A surface rich in acidic side chains poses a chemical problem for a binder. Carboxylates and the nonpolar groups among them are exposed to water, and any side chain that displaces that water has to offer something in return. The target here, a DUF86 domain-containing protein from Candidatus Muproteobacteria, presents such a surface, built mostly of helices with some adjoining loops. The binder is a nanobody.

The target sequence is: MYQPKTTEDYLELVDQAIFEVQDLVRCAEEEDDGIVEFAAQLPVYRELAEALQTLRAEVAAGTHKFGDKQDLPFMHLVRQWRSRIPFHVLLGALNTAHKEGF

The starting nanobody is: QVQLAESGGGLVQAGGSLRLSCAASGRAYRISSMGWFRQAPGKERDFVAGITWKDGNTYYADSVKGRFTITRDNYKNTLYLQMDSLKPEDTAVYYCKGLVKDKKKGEFYDVWGQGTLVTVSS

Predicted starting complex, target first:
Amino acid sequence: MYQPKTTEDYLELVDQAIFEVQDLVRCAEEEDDGIVEFAAQLPVYRELAEALQTLRAEVAAGTHKFGDKQDLPFMHLVRQWRSRIPFHVLLGALNTAHKEGF
Amino acid sequence: QVQLAESGGGLVQAGGSLRLSCAASGRAYRISSMGWFRQAPGKERDFVAGITWKDGNTYYADSVKGRFTITRDNYKNTLYLQMDSLKPEDTAVYYCKGLVKDKKKGEFYDVWGQGTLVTVSS
Repeated sequence: MYQPKTTEDYLELVDQAIFEVQDLVRCAEEEDDGIVEFAAQLPVYRELAEALQTLRAEVAAGTHKFGDKQDLPFMHLVRQWRSRIPFHVLLGALNTAHKEGF
Repeated sequence: QVQLAESGGGLVQAGGSLRLSCAASGRAYRISSMGWFRQAPGKERDFVAGITWKDGNTYYADSVKGRFTITRDNYKNTLYLQMDSLKPEDTAVYYCKGLVKDKKKGEFYDVWGQGTLVTVSS
């Protein structure tokens, strides 16, 4: 599904992921009326958002290393919290393209 | 329980304008955000624009920045996409997506509309 062929394609996918996670952060913040399950998820979403913004900055600056065999830093969150992240397939695709390059 | 219906697609000449609508029905008050995606023939579905419902923050794909504007009407539970300066490469089926809260499970899930076709002729 997601198969970026250029750095510009990759940056657009990162922007989509940032939109999705920032939306989850805001939705979870709206539910802070003591709903315990959203409170538990909020730190995860904030960490993911920060990692994606760091990734975006590196890719936009041309300093991100594609073809790296190591996973992107946020992949441990994706694996642990897959059922709570509706767009986890997009995040997996960002990781695959990061590791394989273009 | 949440249903999305797109409308406003059609045939338009290059340089023209079109306005898409996405009406939310059912338990629409559970929608947290909405966005537009598109799928051109033989291509994958791509992000176009999104808006967070509470703060109104907007996001755009680079290919549409400055030409497309996403807006919402909270009273009608309706999302709009104003498309100006249309190009043949904007030809696609446009999909509305909503992020919905499941407060019982503490989860979020996506709801998609059926799509509306936009054809931009040269």

Every structure and outcome here is computed, reflecting a model's assessment of the interface rather than a measurement. Numbering runs sequentially along each chain, without an antibody scheme. Each trial edits the working design, the best nanobody so far, and is compared with it.

Trial 1 is Ser32→Ala, in CDR1. The starting design has no reliable placement on the target, so the serine's contacts are unknown. The variant scores above the start and becomes the working design. Ala32 rests against the target's Cys27, and a small nonpolar side chain probably suits that sulfur-containing neighbor better than a hydroxyl does.

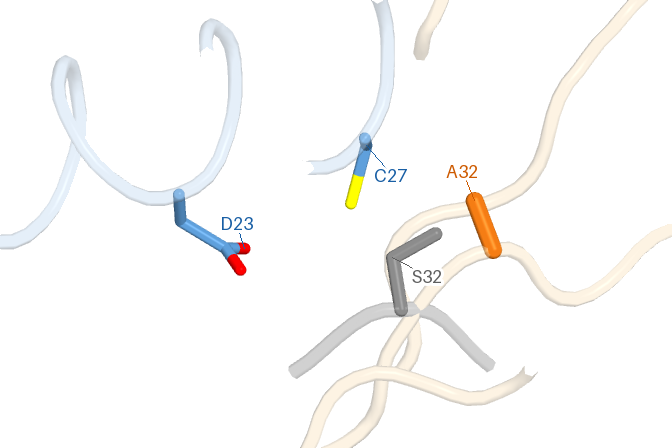
Ser32→Ala near target Asp23 and Cys27, with the old side chain gray, the new one orange and target residues blue, as in every close-up. Throughout, dashed lines are the polar contacts of just the one model drawn; only those that persist from model to model count as bonds in the text.

Trial 2, Lys101→Ile, replaces a CDR3 lysine that lies against the target's Glu31 and forms a salt bridge with it. Predicted binding is stronger, and the edit is kept. Ile101 still touches Glu31 and also reaches target Phe38, while the binder's Arg30 takes over the salt bridge. Other contacts shift too, but the likely benefit is added nonpolar packing with the acid still paired.

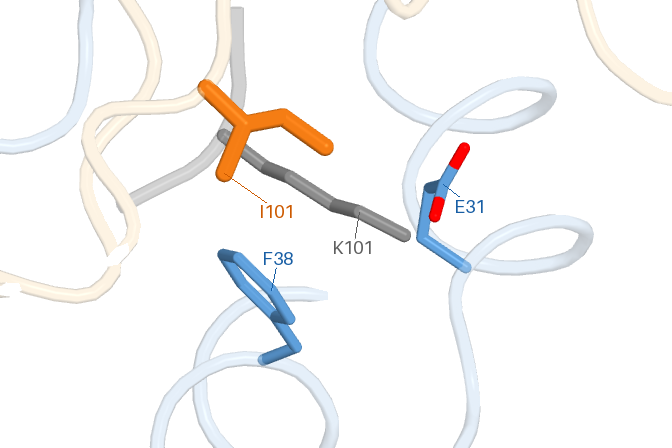
Lys101→Ile with target Glu31 and Phe38.

In trial 3, Ser33→Gln lengthens a CDR1 side chain that hydrogen-bonds to the target's Asp23. The variant scores far below the working design and is dropped. The model can no longer place the nanobody with confidence. Glutamine can also donate hydrogen bonds, but it may be too long for a space that serine fits.

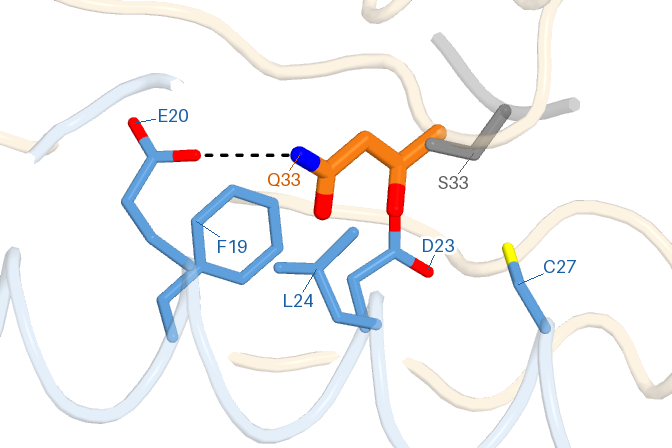
Ser33→Gln with target Phe19, Glu20, Asp23, Leu24 and Cys27.

Trial 4 tests Thr52→Ile in CDR2, where threonine both touches the target's Glu30 and hydrogen-bonds to it. Predicted binding is far weaker, so threonine stays. No dependable binding arrangement emerges. Isoleucine keeps the branched shape but adds bulk and lacks the hydroxyl, which plausibly leaves the carboxylate crowded and without its partner.

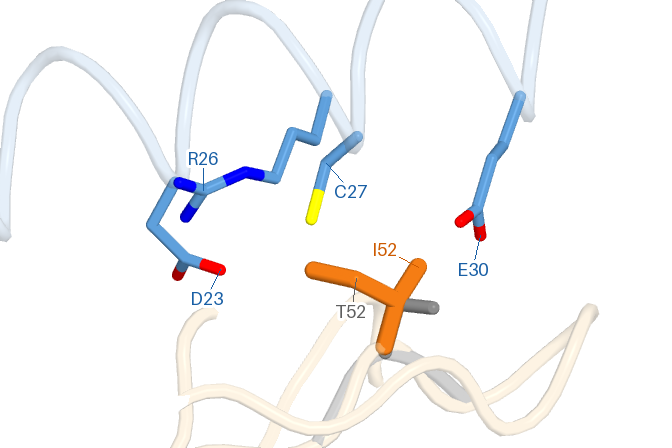
Thr52→Ile, laid onto the earlier design's pose, with target Asp23, Arg26, Cys27 and Glu30.

Trial 5, Asp110→Ile, changes a CDR3 aspartate that touches the target's Pro86 and sits near the like charge of its Glu20. This variant is predicted to bind more tightly and is carried forward. Ile110 contacts both Pro86 and neighboring Phe87. The edit probably helps by removing a repulsion and covering a nonpolar loop at the same time.

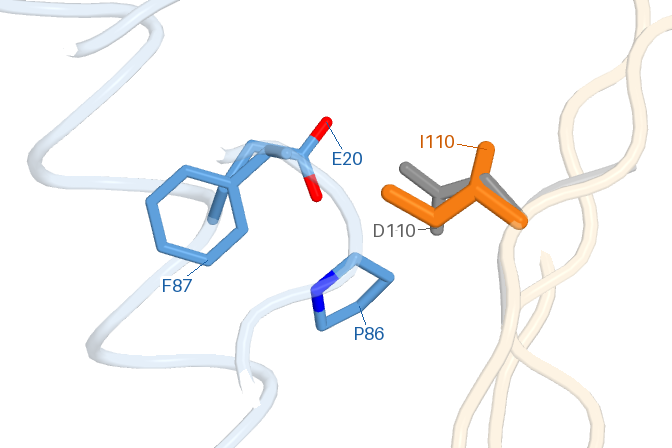
Asp110→Ile with target Glu20, Pro86 and Phe87.

Trial 6 combines Tyr59→Phe + Ile110→Val. Tyr59, in CDR2, lies along the target's Arg26 and hydrogen-bonds to it, while Ile110 covers target Pro86 and Phe87. The pair scores below the working design and is set aside. Phe59 keeps the packing without the hydrogen bond, Val110 no longer reaches Phe87, and the binder's Phe108 loses touch with Pro86. Thinner coverage of the loop may be responsible, though this trial alone cannot separate the edits.

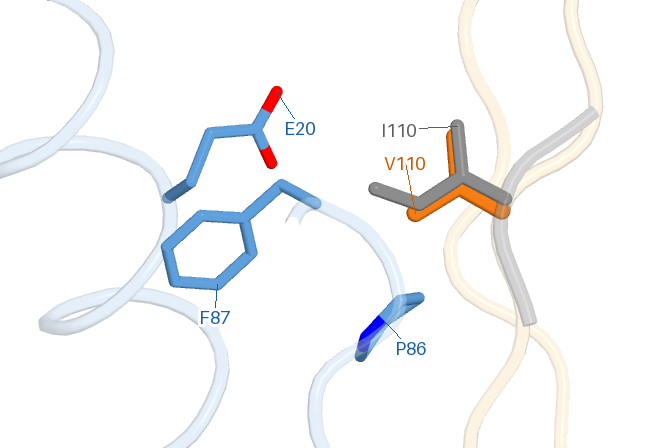
Ile110→Val with target Glu20, Pro86 and Phe87.

Trial 7 makes Tyr59→Phe + Leu99→Gly. The tyrosine engages target Arg26 as before, and Leu99, in CDR3, nestles against the target's Asp23, Leu24 and Cys27. Predicted binding is much weaker, and neither edit is kept. The nanobody's position becomes uncertain. Glycine could leave a cavity and loosen the loop, but the accompanying edit prevents a firm attribution.

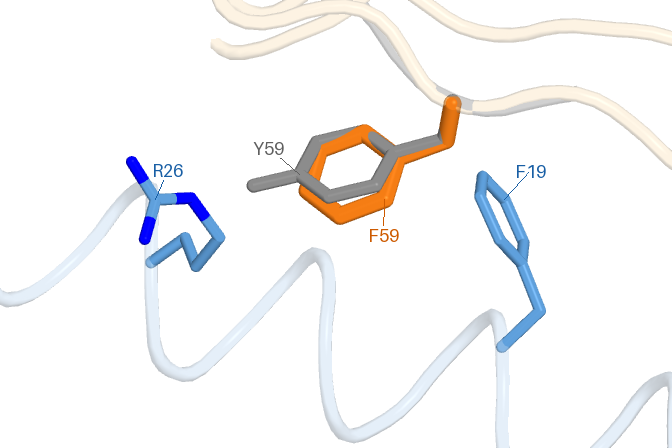
Tyr59→Phe, laid onto the earlier design's pose, with target Phe19 and Arg26.

In trial 8, Lys97→His replaces a lysine at the base of CDR3 that forms salt bridges with the target's Glu20 and Asp23. The variant scores above the working design and takes its place. His97 hydrogen-bonds to Glu20 and lies against both it and target Phe19. Elsewhere, the binder's Asp46 is no longer close to the like charge of target Glu12. A ring that serves polar and aromatic neighbors together may be worth more here than a flexible positive charge.

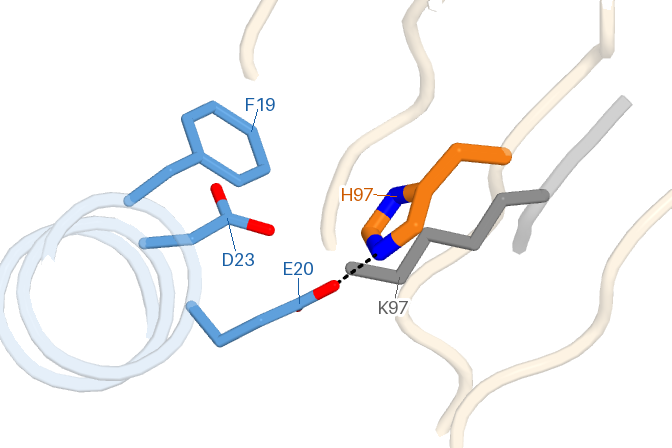
Lys97→His with target Phe19, Glu20 and Asp23.

Trial 9 is Phe108→Met. This CDR3 ring sits among the target's Leu24, Cys27, Ala28, Phe38 and Pro86. The variant is predicted to bind more weakly, so phenylalanine remains. Met108 picks up target Arg84 but gives up Cys27 and Ala28, and the binder's Ala32 and Leu99 also shift away from Cys27. A broad, rigid ring seems to fill this hydrophobic patch and support its neighbors better than a flexible chain.

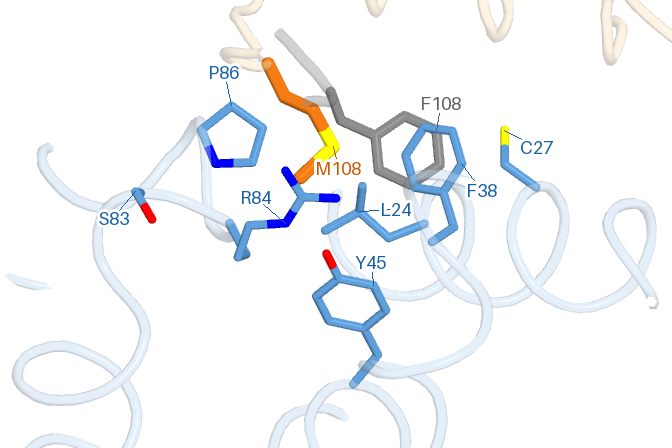
Phe108→Met with target Leu24, Cys27, Phe38, Tyr45, Ser83, Arg84 and Pro86.

Trial 10, Asp55→Ser, alters a CDR2 aspartate that touches the target's Glu30 despite their shared charge. Predicted binding is weaker, and the edit is discarded. Ser55 hydrogen-bonds to Glu30's backbone and to target Glu31, but the binder's Arg30 loses its salt bridge, Ala32 leaves target Cys27, and Thr52 shifts its packing from Glu30 to Glu31. That rearrangement may cost more than the new bonds supply.

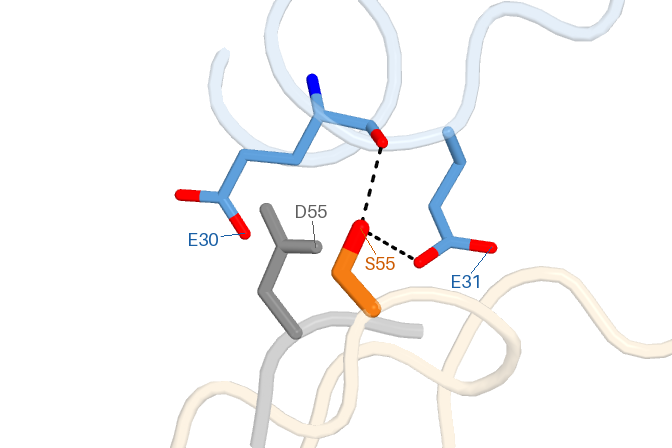
Asp55→Ser with target Glu30 and Glu31.

Trial 11 pairs Lys54→Tyr + Ile101→Arg. Lys54, in CDR2, rests on the target's Glu30 and hydrogen-bonds to its backbone, while Ile101 touches target Glu31 and Phe38. The variant scores far below the working design and is not kept. With no trustworthy model of the complex, contacts cannot explain the result. Either larger side chain might disturb the fit.

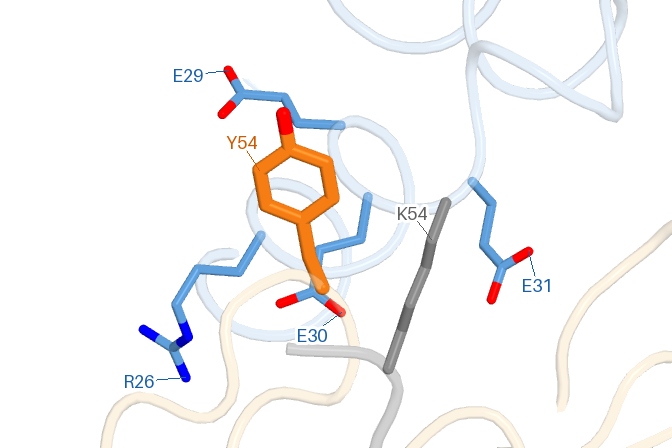
Lys54→Tyr, laid onto the earlier design's pose, with target Arg26, Glu29, Glu30 and Glu31.

Trial 12 brings together Asp55→Gly + Glu107→Phe. Asp55 adjoins the target's Glu30, and Glu107, in CDR3, lies against its Arg84. Predicted binding is about the same, so the working design stands. Gly55 makes a backbone hydrogen bond to Glu30, and Phe107 keeps the contact with Arg84. The binder's Lys54 gains a salt bridge to target Asp32, while its Phe108 loses target Pro86. The edits may each be neutral, or they may cancel.

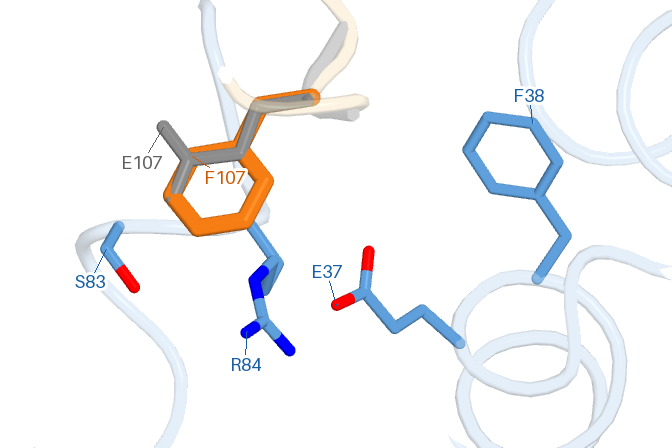
Glu107→Phe with target Glu37, Phe38, Ser83 and Arg84.

Trial 13 makes Tyr59→Phe alone, removing the hydroxyl that bonds to the target's Arg26. The variant scores level with the working design, which is retained. Phe59 still lies along Arg26, so the hydrogen bond appears dispensable. This points to Ile110→Val and Leu99→Gly as the likelier causes of the losses in trials 6 and 7, although those were tested before His97 was introduced.

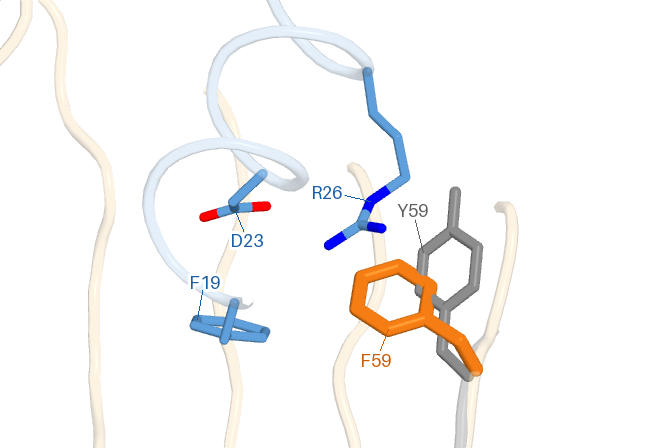
Tyr59→Phe with target Phe19, Asp23 and Arg26.

In trial 14, Lys105→Arg changes a CDR3 residue that only grazes the target's Glu37 and Arg84. Predicted binding is essentially unchanged, and lysine stays. Arg105 finds no lasting partner, as might be expected of a position facing mostly solvent.

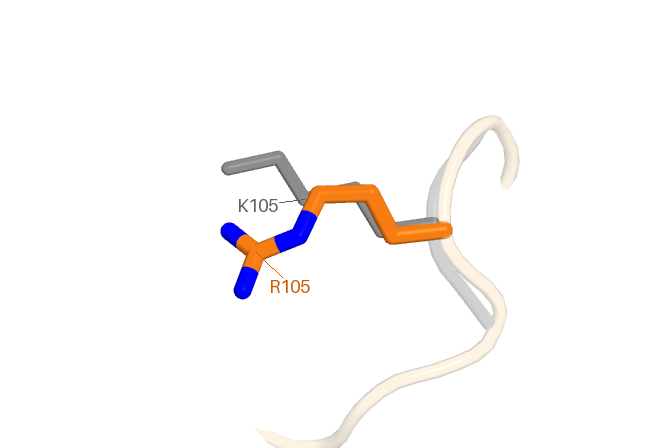
Lys105→Arg, with no target residue close enough to be drawn.

Trial 15 is Ile101→Glu, at the position touching the target's Glu31 and Phe38. The variant is predicted to bind far more weakly and is dropped. The model no longer settles on a complex. Glutamate would probably be repelled by Glu31 and offer Phe38 a poorer surface than isoleucine does.

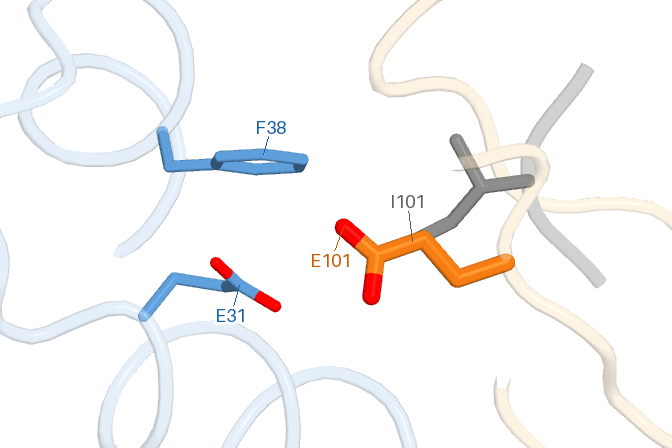
Ile101→Glu with target Glu31 and Phe38.

Trial 16, Tyr59→Arg, replaces the tyrosine that packs and hydrogen-bonds against the target's Arg26. It scores about the same as the working design and is not adopted. Arg59 touches target Phe19 and Arg26 and hydrogen-bonds to Gln22, but brings positive charges together, and the binder's Lys54 loses its packing against target Glu30. Gains and costs may balance at this tolerant position.

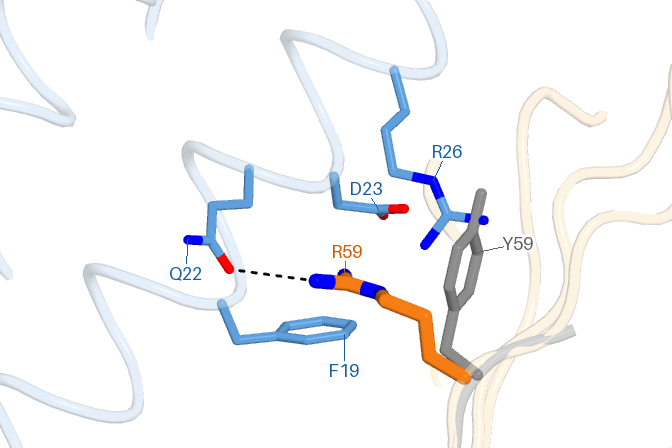
Tyr59→Arg with target Phe19, Gln22, Asp23 and Arg26.

Trial 17 tests Ile110→Gln, where isoleucine now contacts the target's Glu20, Pro86 and Phe87. Predicted binding is far weaker, so isoleucine is retained. Gln110 touches only Pro86, and the binder's Phe108 loses that proline. Since glutamine is uncharged, the advantage of isoleucine over aspartate likely involves nonpolar packing and not just relief from repulsion.

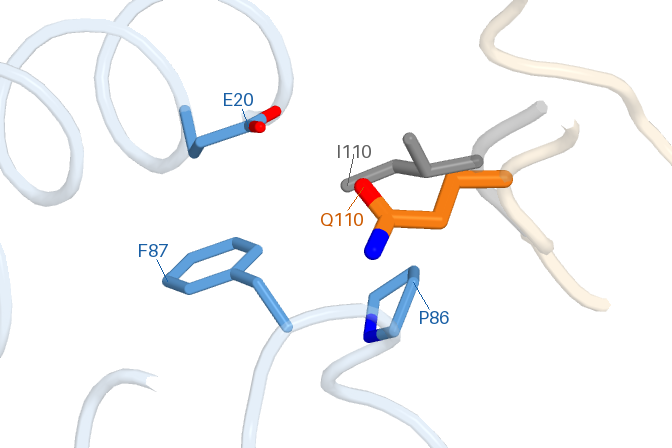
Ile110→Gln with target Glu20, Pro86 and Phe87.

In trial 18, Gly106→Arg adds a side chain where CDR3 only brushes the target's Glu37, Phe38 and Arg84. The variant scores on a par with the working design, which stays as it is. Arg106 forms a salt bridge with Glu37, but an exposed ion pair may barely repay the cost of shedding water and ordering a long chain.

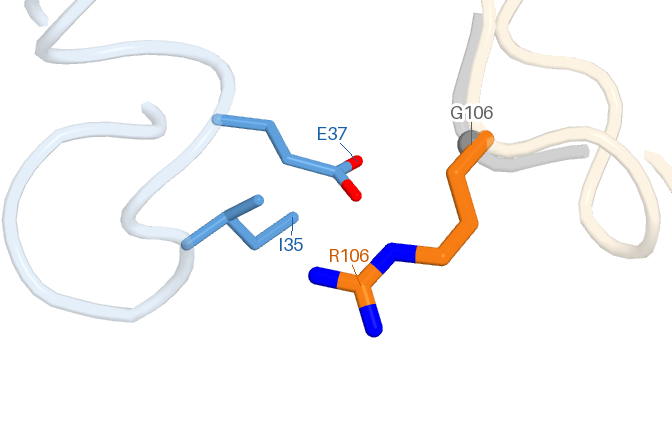
Gly106→Arg with target Ile35 and Glu37.

Trial 19 combines Tyr29→Asp + Gly106→Ser. Tyr29, in CDR1, has no persistent target contact, and Gly106 skims target Glu37, Phe38 and Arg84. The variant is predicted to bind more tightly, and both edits are kept. Asp29 remains out of contact, while Ser106 rests against Glu37 and hydrogen-bonds to it. A short donor may make that contact more cheaply than arginine, but an indirect effect of Asp29 cannot be excluded.

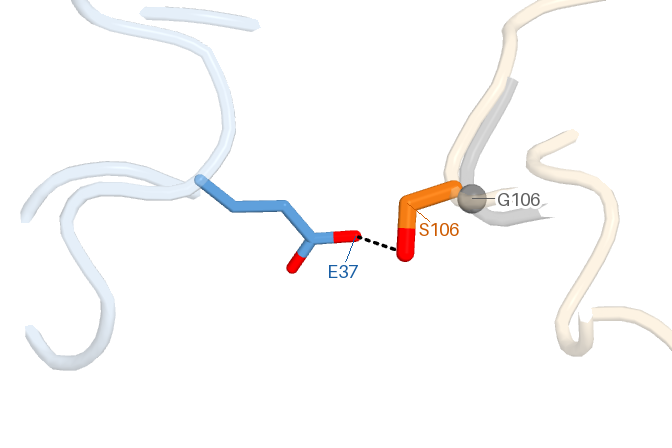
Gly106→Ser with target Glu37.

The best design overall carries Tyr29→Asp + Ser32→Ala + Lys97→His + Lys101→Ile + Gly106→Ser + Asp110→Ile. It scores far above the start, and its interface is modelled with confidence.

Its sequence is: QVQLAESGGGLVQAGGSLRLSCAASGRADRIASMGWFRQAPGKERDFVAGITWKDGNTYYADSVKGRFTITRDNYKNTLYLQMDSLKPEDTAVYYCHGLVIDKKKSEFYIVWGQGTLVTVSS

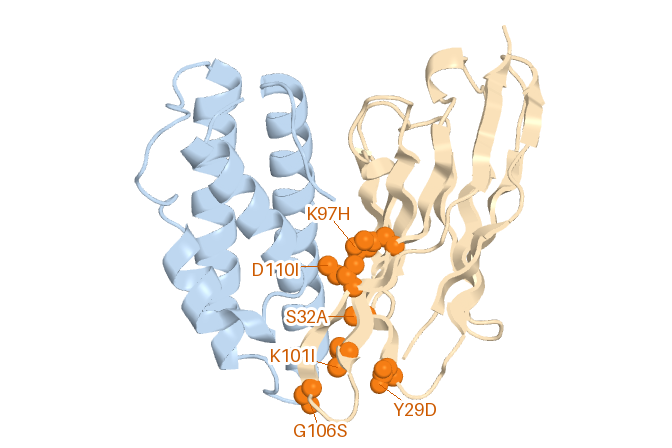
The whole final complex, with the target pale blue, the binder pale orange and the side chains that differ from the start as orange spheres.

For this target, the predictions favor a well-fitted nonpolar core. The binder's Ala32, Leu99 and aromatic Phe108 gather around target Cys27, with the latter two also covering Leu24. Isoleucine at binder position 101 reaches target Phe38, and isoleucine at 110 covers Pro86 and Phe87. The framework's Phe37 and Phe47 meet target Phe19, although no trial tests them.

At the target's acids, the predictions favor compact hydrogen-bonding side chains: Ser33 for Asp23, Thr52 for Glu30, His97 for Glu20 and, less certainly, Ser106 for Glu37. Modelled salt bridges also join the binder's Arg30, Lys43 and Glu107 to target Glu31, Glu12 and Arg84, respectively. Binder positions 59 and 105 tolerate the replacements tried.

The predictions argue against lengthening Ser33, trading Thr52's hydroxyl for bulk, replacing Phe108 with a flexible chain, placing an acid at 101, or putting a polar residue at 110. Shrinking Leu99 or Ile110 probably costs predicted binding as well. Even a new salt bridge or the removal of a like charge is no sure gain, and each needs judging by what happens to the packing around it.